Client: The target is a polyketide cyclase from the Terrabacteria group, possibly just one domain of it: METTIEYAVHTGDRRTAMELAGAALRSDGHRVDALPGSIVAEAGSRLLTVLLGALVHPGREYRRYELVVSTAGGRSTLTLRHADHGPAVAGGTIGAARRQEHWRRVTGSVERSLRSAGLLVGRVER

The starting nanobody, numbered sequentially, is: QVQLQESGGGLVQPGGSLTLSCAASGYPLITYADGWFRQAPGKENEGVAAIIVSDGSTTYADSVKGRFTISRDNAKDTVYLRMNSLKPEDTAIYYCASERYYSSSPDRNLYWGQGTQVTVSS

This is the structural model for those sequences.
Amino acid sequence: METTIEYAVHTGDRRTAMELAGAALRSDGHRVDALPGSIVAEAGSRLLTVLLGALVHPGREYRRYELVVSTAGGRSTLTLRHADHGPAVAGGTIGAARRQEHWRRVTGSVERSLRSAGLLVGRVER
Amino acid sequence: QVQLQESGGGLVQPGGSLTLSCAASGYPLITYADGWFRQAPGKENEGVAAIIVSDGSTTYADSVKGRFTISRDNAKDTVYLRMNSLKPEDTAIYYCASERYYSSSPDRNLYWGQGTQVTVSS
Repeated sequence: METTIEYAVHTGDRRTAMELAGAALRSDGHRVDALPGSIVAEAGSRLLTVLLGALVHPGREYRRYELVVSTAGGRSTLTLRHADHGPAVAGGTIGAARRQEHWRRVTGSVERSLRSAGLLVGRVER
Repeated sequence: QVQLQESGGGLVQPGGSLTLSCAASGYPLITYADGWFRQAPGKENEGVAAIIVSDGSTTYADSVKGRFTISRDNAKDTVYLRMNSLKPEDTAIYYCASERYYSSSPDRNLYWGQGTQVTVSS
């Protein structure tokens, strides 16, 4: 699984950056739970995704992301990744395309939020 | 935690009918959706039907459309599967599943019952 992105910010900005990222995820239609140092964002339904596989509607496809802050050398990194605990290749090629589109939208929303606030120092997608 | 218990399974002749029930007990988690799955001997688990609590919308596997009906009694926290025109191919262990969450958390979890046997045979 190589779907992660890292957003670098100054350590003094890390709290604001996590708040902005959480708001961006919420604005993207996710249920967001913010904890110290991390954010969990969920959308869709586990039951419908398991039941329907490739046939699940995109808006009801289950997805879970985690954003975690870590600090080293005066910089903090916000790492966004899929947080599914059973990454089924559900839906085959169609499911993979839906996951990629969701990912692009989510990562773009977080990036734009941090960039607009002037907090984004660097960005690495893996 | 929540516990799910199926009932209503049994032996029935082809063309017959059964109604399965799944009652929830324990901590009153909020239900997003309930569903029924089945597993026939030597086969993988197969989704049968689902119902979303908020709007009552239902989804069925093609193999059961028109014969099976899922419904839910919200007051009793119980989901049902009415099965008509049963065929030998419907023989399986039937499991209820429920997607639930605490009001204080976005985390949704999927809970499973223990299963009830349905056998369709002459």

Consultant: All structures and binding outcomes here are computed predictions that experiments would have to confirm.

Client: Should p.Tyr32Trp be considered a gain-of-binding mutation?

Consultant: Yes, it gains predicted binding and becomes the incumbent. In CDR1, Tyr32 rests against target Ser45, while tryptophan also reaches target Leu48 and Arg60. Its larger ring probably covers more of this helical patch.

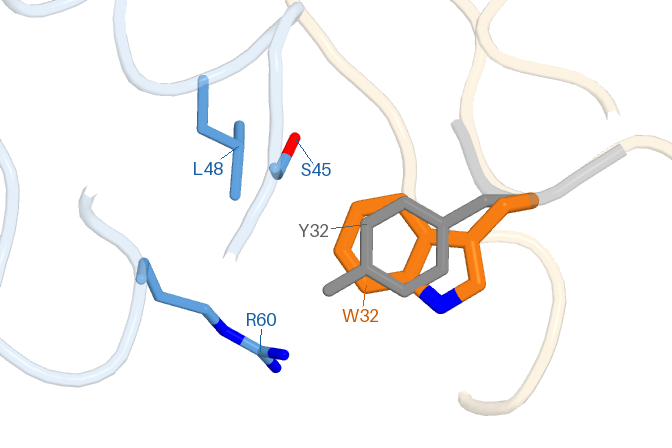
p.Tyr32Trp beside target Ser45, Leu48 and Arg60, with the old side chain gray, the new one orange and target residues blue. Each close-up shows one of several predicted models, with close polar atoms joined by dashes; only those that persist from model to model count as bonds in the text.

Client: If we add p.Thr59Ile + p.Pro106Ala, should we expect improvement?

Consultant: Yes, improvement is expected, and both are carried forward. In CDR2, Thr59 meets only target Leu52, whereas the more hydrophobic isoleucine adds Leu48 and Leu51. In CDR3, Pro106 lies against target Arg31 and Asp33. Alanine, which has the backbone NH that proline lacks, forms backbone hydrogen bonds with both. Either mutation could account for the gain.

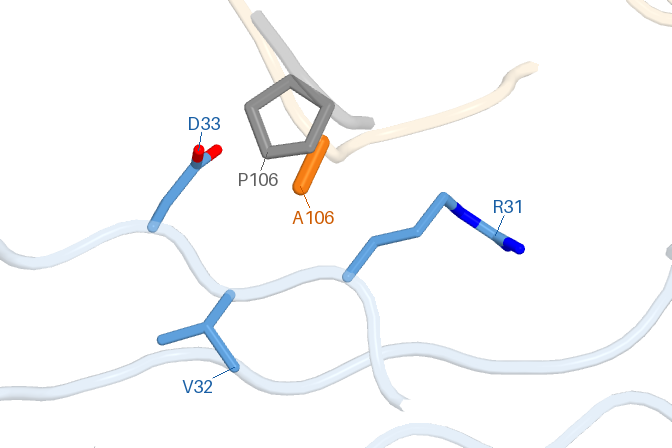
p.Pro106Ala beside target Arg31, Val32 and Asp33.

Client: Is it correct that p.Arg108Pro + p.Asn109Asp outperforms the incumbent?

Consultant: No, it is predicted to underperform badly, with no reliable binding mode. In CDR3, the Arg108 backbone hydrogen-bonds to target Glu42 and Arg46, while Asn109 only grazes Arg46. Proline may disrupt that backbone pairing, though the aspartate could contribute.

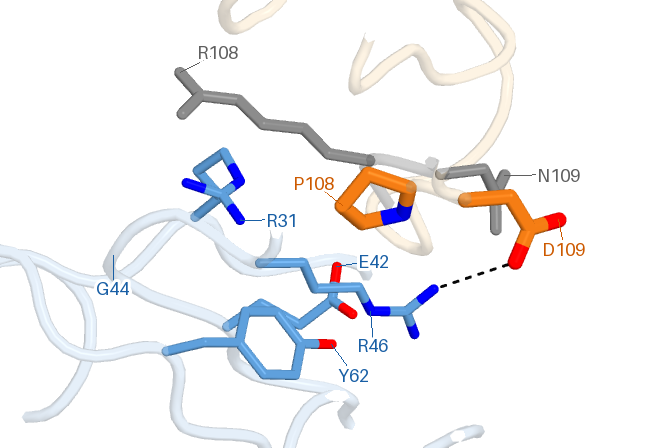
p.Arg108Pro + p.Asn109Asp with target Arg31, Glu42, Gly44, Arg46 and Tyr62.

Client: Does p.Asp34Gln + p.Ala50Met count as a gain?

Consultant: No, predicted binding drops sharply, and the placement becomes uncertain. Asp34 in CDR1 and Ala50 in CDR2 both skim target Leu47, with Ala50 also near Leu48 and Leu51. Longer side chains may not fit under this helix.

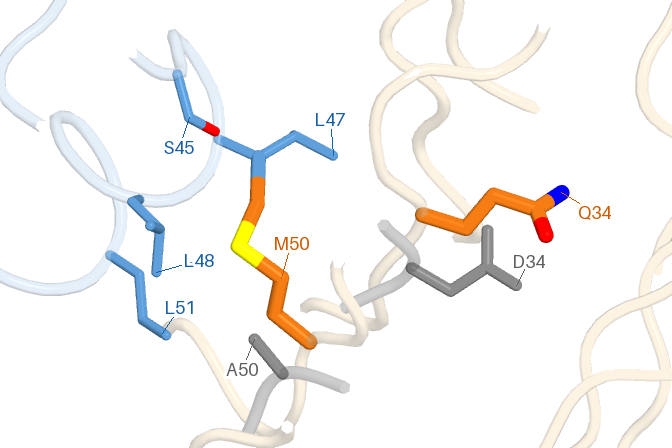
p.Asp34Gln + p.Ala50Met with target Ser45, Leu47, Leu48 and Leu51.

Client: Should we expect p.Ile52Phe + p.Glu99Ile to improve the binder?

Consultant: No, expect a steep decline, without a dependable complex. Ile52 in CDR2 only brushes target Leu48 and Arg60. Glu99 in CDR3, however, hydrogen-bonds to target Ser45 and the backbone of Arg46 and Leu47, apparently capping the start of the helix. An isoleucine side chain cannot do that, making it the likelier cause.

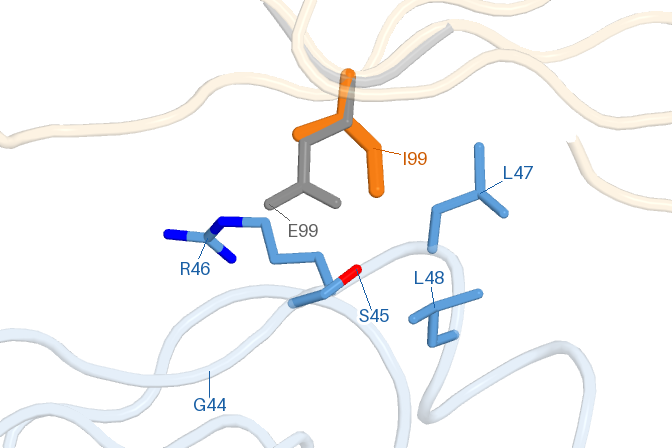
p.Glu99Ile laid onto the earlier pose, with target Gly44, Ser45, Arg46, Leu47 and Leu48.

Client: Does p.Ile52Phe + p.Ile59Tyr beat the incumbent?

Consultant: No, it underperforms in the prediction. Phe52 settles against target Ser45 and Leu48, which the binder's Trp32 loses, so the rings may compete. Tyr59 keeps target Leu48 and hydrogen-bonds to Arg60, but gives up Leu51 and Leu52. Since Phe52 permits a defined complex here, suspicion in the previous trial falls further on p.Glu99Ile.

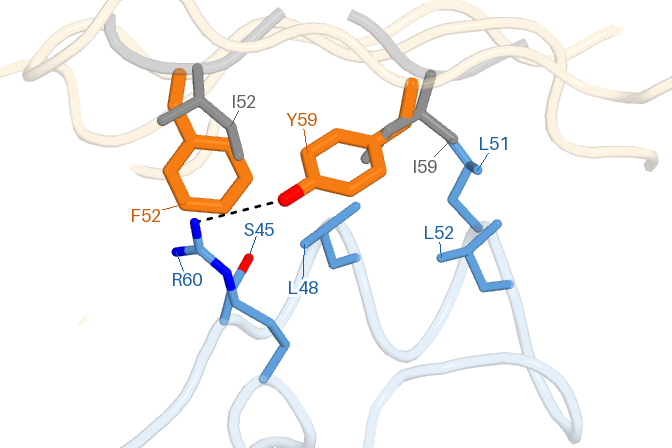
p.Ile52Phe + p.Ile59Tyr with target Ser45, Leu48, Leu51, Leu52 and Arg60.

Client: Is p.Ser98Pro + p.Leu110Ile a gain-of-binding variant?

Consultant: No, it loses heavily in predicted binding and cannot be placed with confidence. In CDR3, Ser98 lightly touches target Leu47, and Leu110 nestles against Arg46 and Leu47. Proline could distort the base of the loop, or isoleucine's branching could spoil the fit.

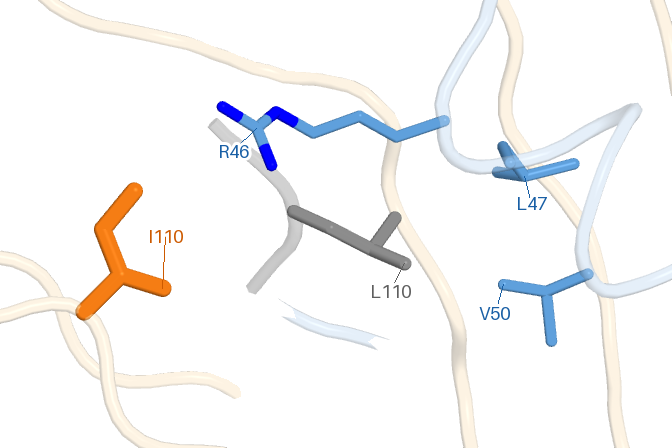
p.Leu110Ile laid onto the earlier pose, with target Arg46, Leu47 and Val50.

Client: If we introduce p.Gly35Tyr + p.Ser105Tyr, should binding improve?

Consultant: No, expect a large decline, with no trustworthy arrangement. Gly35 in CDR1 sits at the edge of target Leu47, and Ser105 in CDR3 hydrogen-bonds to target Asp33. Either site may lack room for a ring.

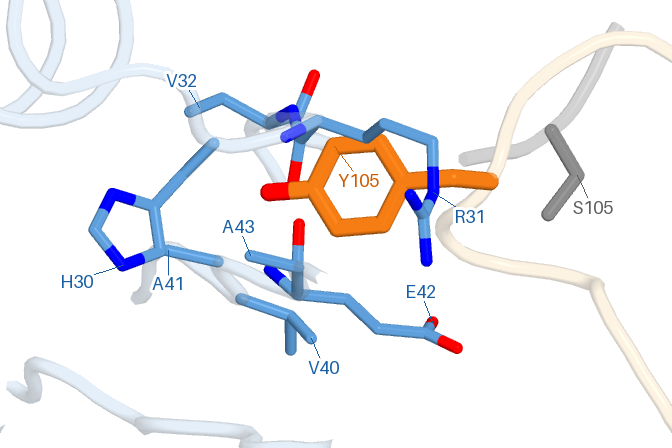
p.Ser105Tyr laid onto the earlier pose, with target His30, Arg31, Val32, Val40, Ala41, Glu42 and Ala43.

Client: Is it correct that p.Ser105Gln + p.Arg108Ser outperforms the incumbent?

Consultant: No, its predicted binding is weaker. Gln105 loses the hydrogen bond to target Asp33. Ser108 looks favorable locally: it removes a positive charge beside target Arg31, keeps the backbone bonds to Glu42 and Arg46, and adds side-chain bonds to both. But it gives up packing on Arg31, while the binder's Trp32 and Ile59 each lose a target leucine. These losses may outweigh the new bonds.

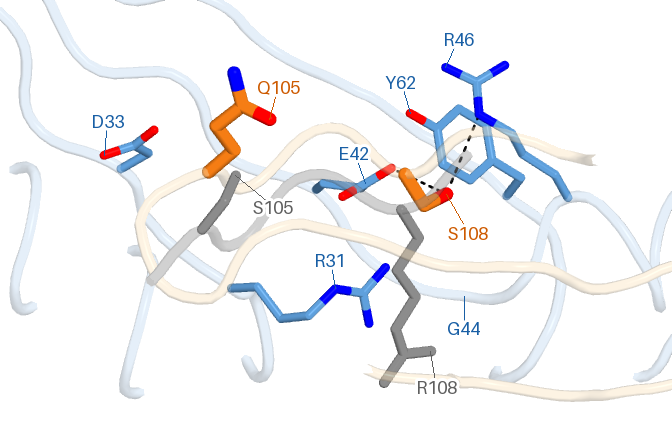
p.Ser105Gln + p.Arg108Ser with target Arg31, Asp33, Glu42, Gly44, Arg46 and Tyr62.

Client: Should p.Asp34Leu + p.Leu110Arg be considered a gain?

Consultant: No, predicted binding falls a long way, and the nanobody docks differently. Position 34 now skims target Leu51 instead of Leu47. Arg110 finds no stable partner, where leucine lay against target Arg46 and Leu47. A positive charge probably suits neither neighbor, though Leu34 may share the blame.

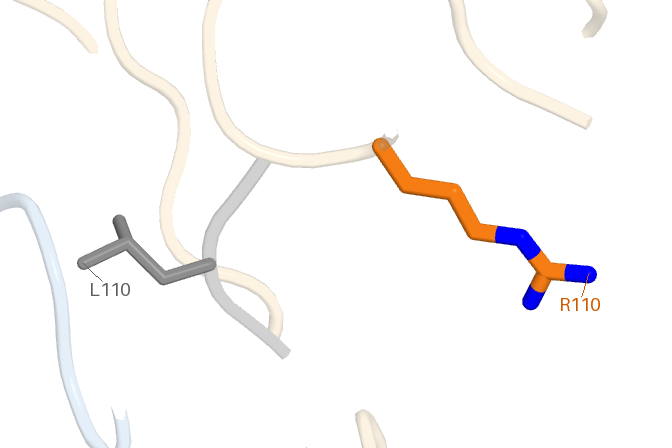
p.Leu110Arg with the old binder laid onto the new pose, and no target residue close enough to draw.

Client: Would p.Glu99Ile + p.Asp107Asn improve the binder?

Consultant: No, expect a severe decline, with no credible docking. Asp107 in CDR3 forms salt bridges with target Arg46 and Arg64, which neutral asparagine cannot. Glu99's helix cap goes too. Both trials with Ile99 fare alike, suggesting that the glutamate matters, though it is never changed alone.

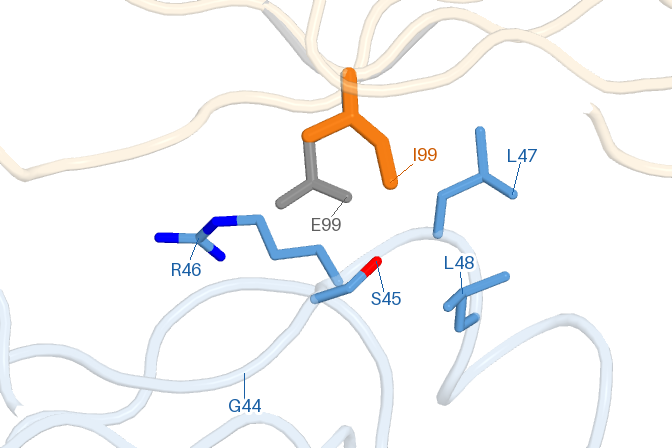
p.Glu99Ile laid onto the earlier pose, with target Gly44, Ser45, Arg46, Leu47 and Leu48.

Client: Does p.Ala50Leu alone outperform the incumbent?

Consultant: No, it is predicted to fall far short, with no well-defined complex. Ala50's light contact with target Leu47, Leu48 and Leu51 might suggest a cavity to fill. Together with the methionine trial, this result instead implies that there is little spare room.

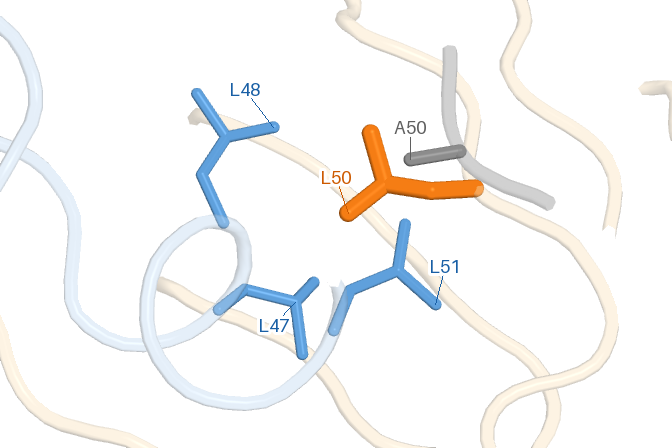
p.Ala50Leu beside target Leu47, Leu48 and Leu51.

Client: Is p.Asn109Gly a gain-of-binding mutation?

Consultant: No, predicted binding is about neutral, so the incumbent stays. Asparagine and glycine both just graze target Arg46, suggesting that the asparagine side chain contributes little.

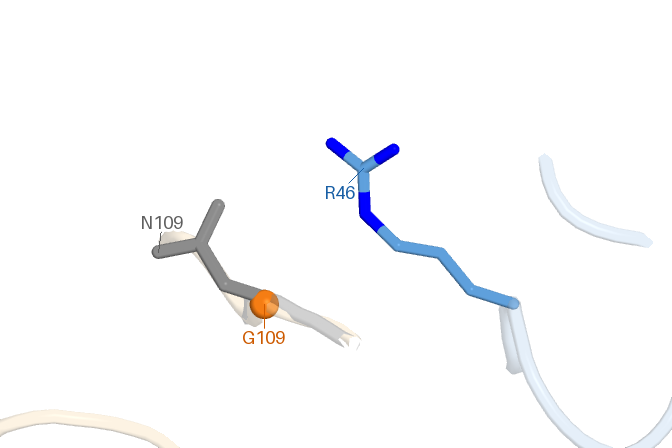
p.Asn109Gly beside target Arg46.

Client: If we introduce p.Asp107Ser + p.Asn109Tyr, should we expect improvement?

Consultant: Yes, improvement is expected, and this becomes the incumbent. Ser107 trades the salt bridges with target Arg46 and Arg64 for a hydrogen bond to Arg64, but removes a negative charge beside Glu42. The binder's Ala106 also gains packing on target Asp33, while Tyr109 remains marginal to Arg46. Relieved repulsion is a plausible cause, though the two mutations are not separated.

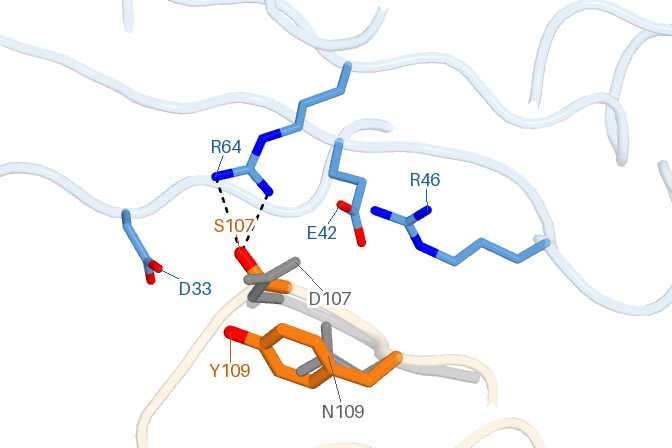
p.Asp107Ser + p.Asn109Tyr with target Asp33, Glu42, Arg46 and Arg64.

Client: Is it correct that p.Ala97Glu + p.Ala106Gly outperforms this incumbent?

Consultant: No, it is predicted to be much worse, and its position is unresolved. Glutamate puts a charge at the base of CDR3, where Ala97 brushes hydrophobic target Leu47. Glycine removes Ala106's methyl group beside target Arg31, Val32 and Asp33, and may loosen the loop. Either could be responsible.

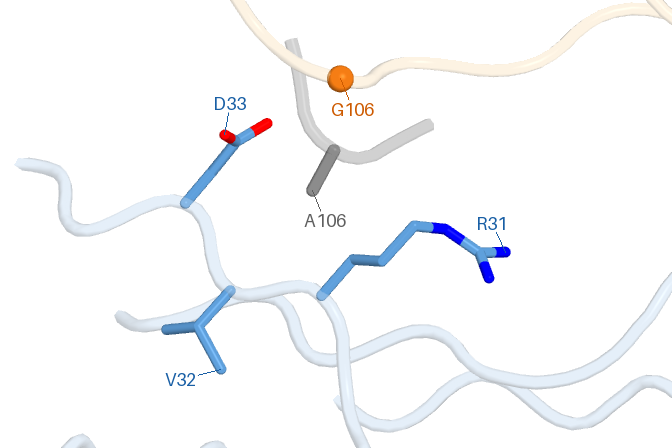
p.Ala106Gly laid onto the earlier pose, with target Arg31, Val32 and Asp33.

Client: Should p.Ile59Thr + p.Ala106Leu be considered a gain?

Consultant: No, it loses predicted binding. Restoring Thr59 exchanges target Leu48 and Leu51 for Leu52 alone. Leu106 holds on to target Arg31 but loses Val32 and Asp33, including the backbone bond to Asp33. Both patches thin out, so each mutation may contribute.

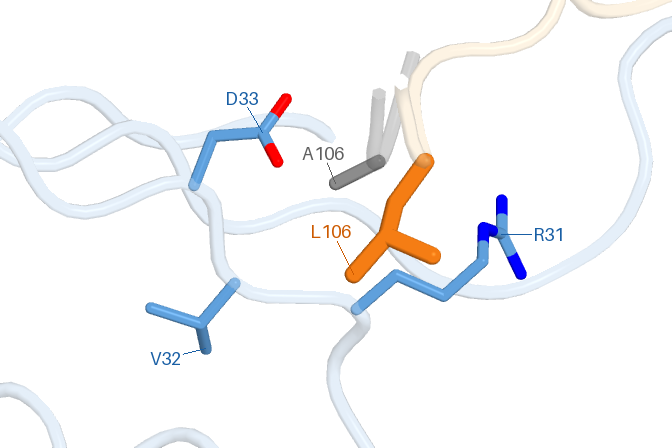
p.Ala106Leu beside target Arg31, Val32 and Asp33.

Client: Should we expect p.Ile52Met + p.Ala106Met to improve binding?

Consultant: No, expect a decline. Met52 still skims target Leu48 but leaves Arg60. Met106 keeps all of alanine's contacts with target Arg31, Val32 and Asp33, and the binder's Ile59 even regains target Leu52. The contacts do not explain this loss.

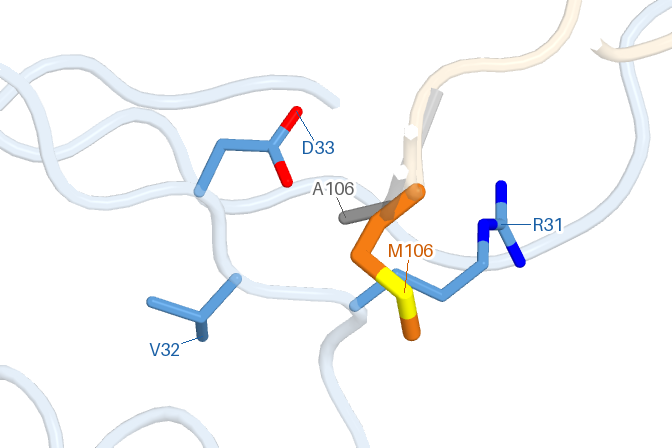
p.Ala106Met beside target Arg31, Val32 and Asp33.

Client: Which design is best overall?

Consultant: The one carrying p.Tyr32Trp + p.Thr59Ile + p.Pro106Ala + p.Asp107Ser + p.Asn109Tyr. It is predicted to bind far better than the start, with moderate confidence in the modelled interface.

Its sequence is: QVQLQESGGGLVQPGGSLTLSCAASGYPLITWADGWFRQAPGKENEGVAAIIVSDGSTIYADSVKGRFTISRDNAKDTVYLRMNSLKPEDTAIYYCASERYYSSSASRYLYWGQGTQVTVSS

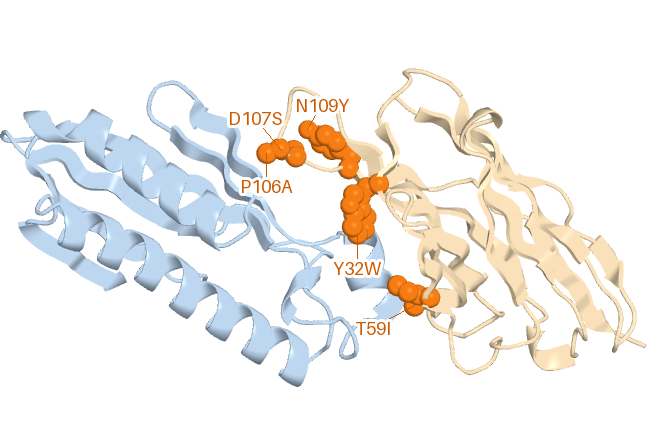
The final complex, with the target pale blue, the binder pale orange and side chains that differ from the start as orange spheres.

Client: What does this target want from a binder?

Consultant: The predictions favor hydrophobic cover for the target helix bearing Leu47, Leu48, Val50 and Leu51, supplied by the binder's Trp32, Ile59 and Leu110 and framework Phe37 and Trp112. They also favor Glu99 as a hydrogen-bond acceptor at the start of that helix.

Along the target's strands, they favor small CDR3 residues: Ser105 bonding to target Asp33, Ala106 pairing through its backbone with Arg31 and Asp33, and neutral Ser107 reaching Arg64. Binder position 108 appears to need a backbone free to bond with target Glu42 and Arg46, while 109 seems permissive.

The clearest thing to avoid is bulk at binder position 50. On evidence from paired mutations only, the predictions also disfavor larger residues at 34, 35 and 105, a charge at 97, proline at 98 or 108, and replacing Ile52, Glu99 or Leu110.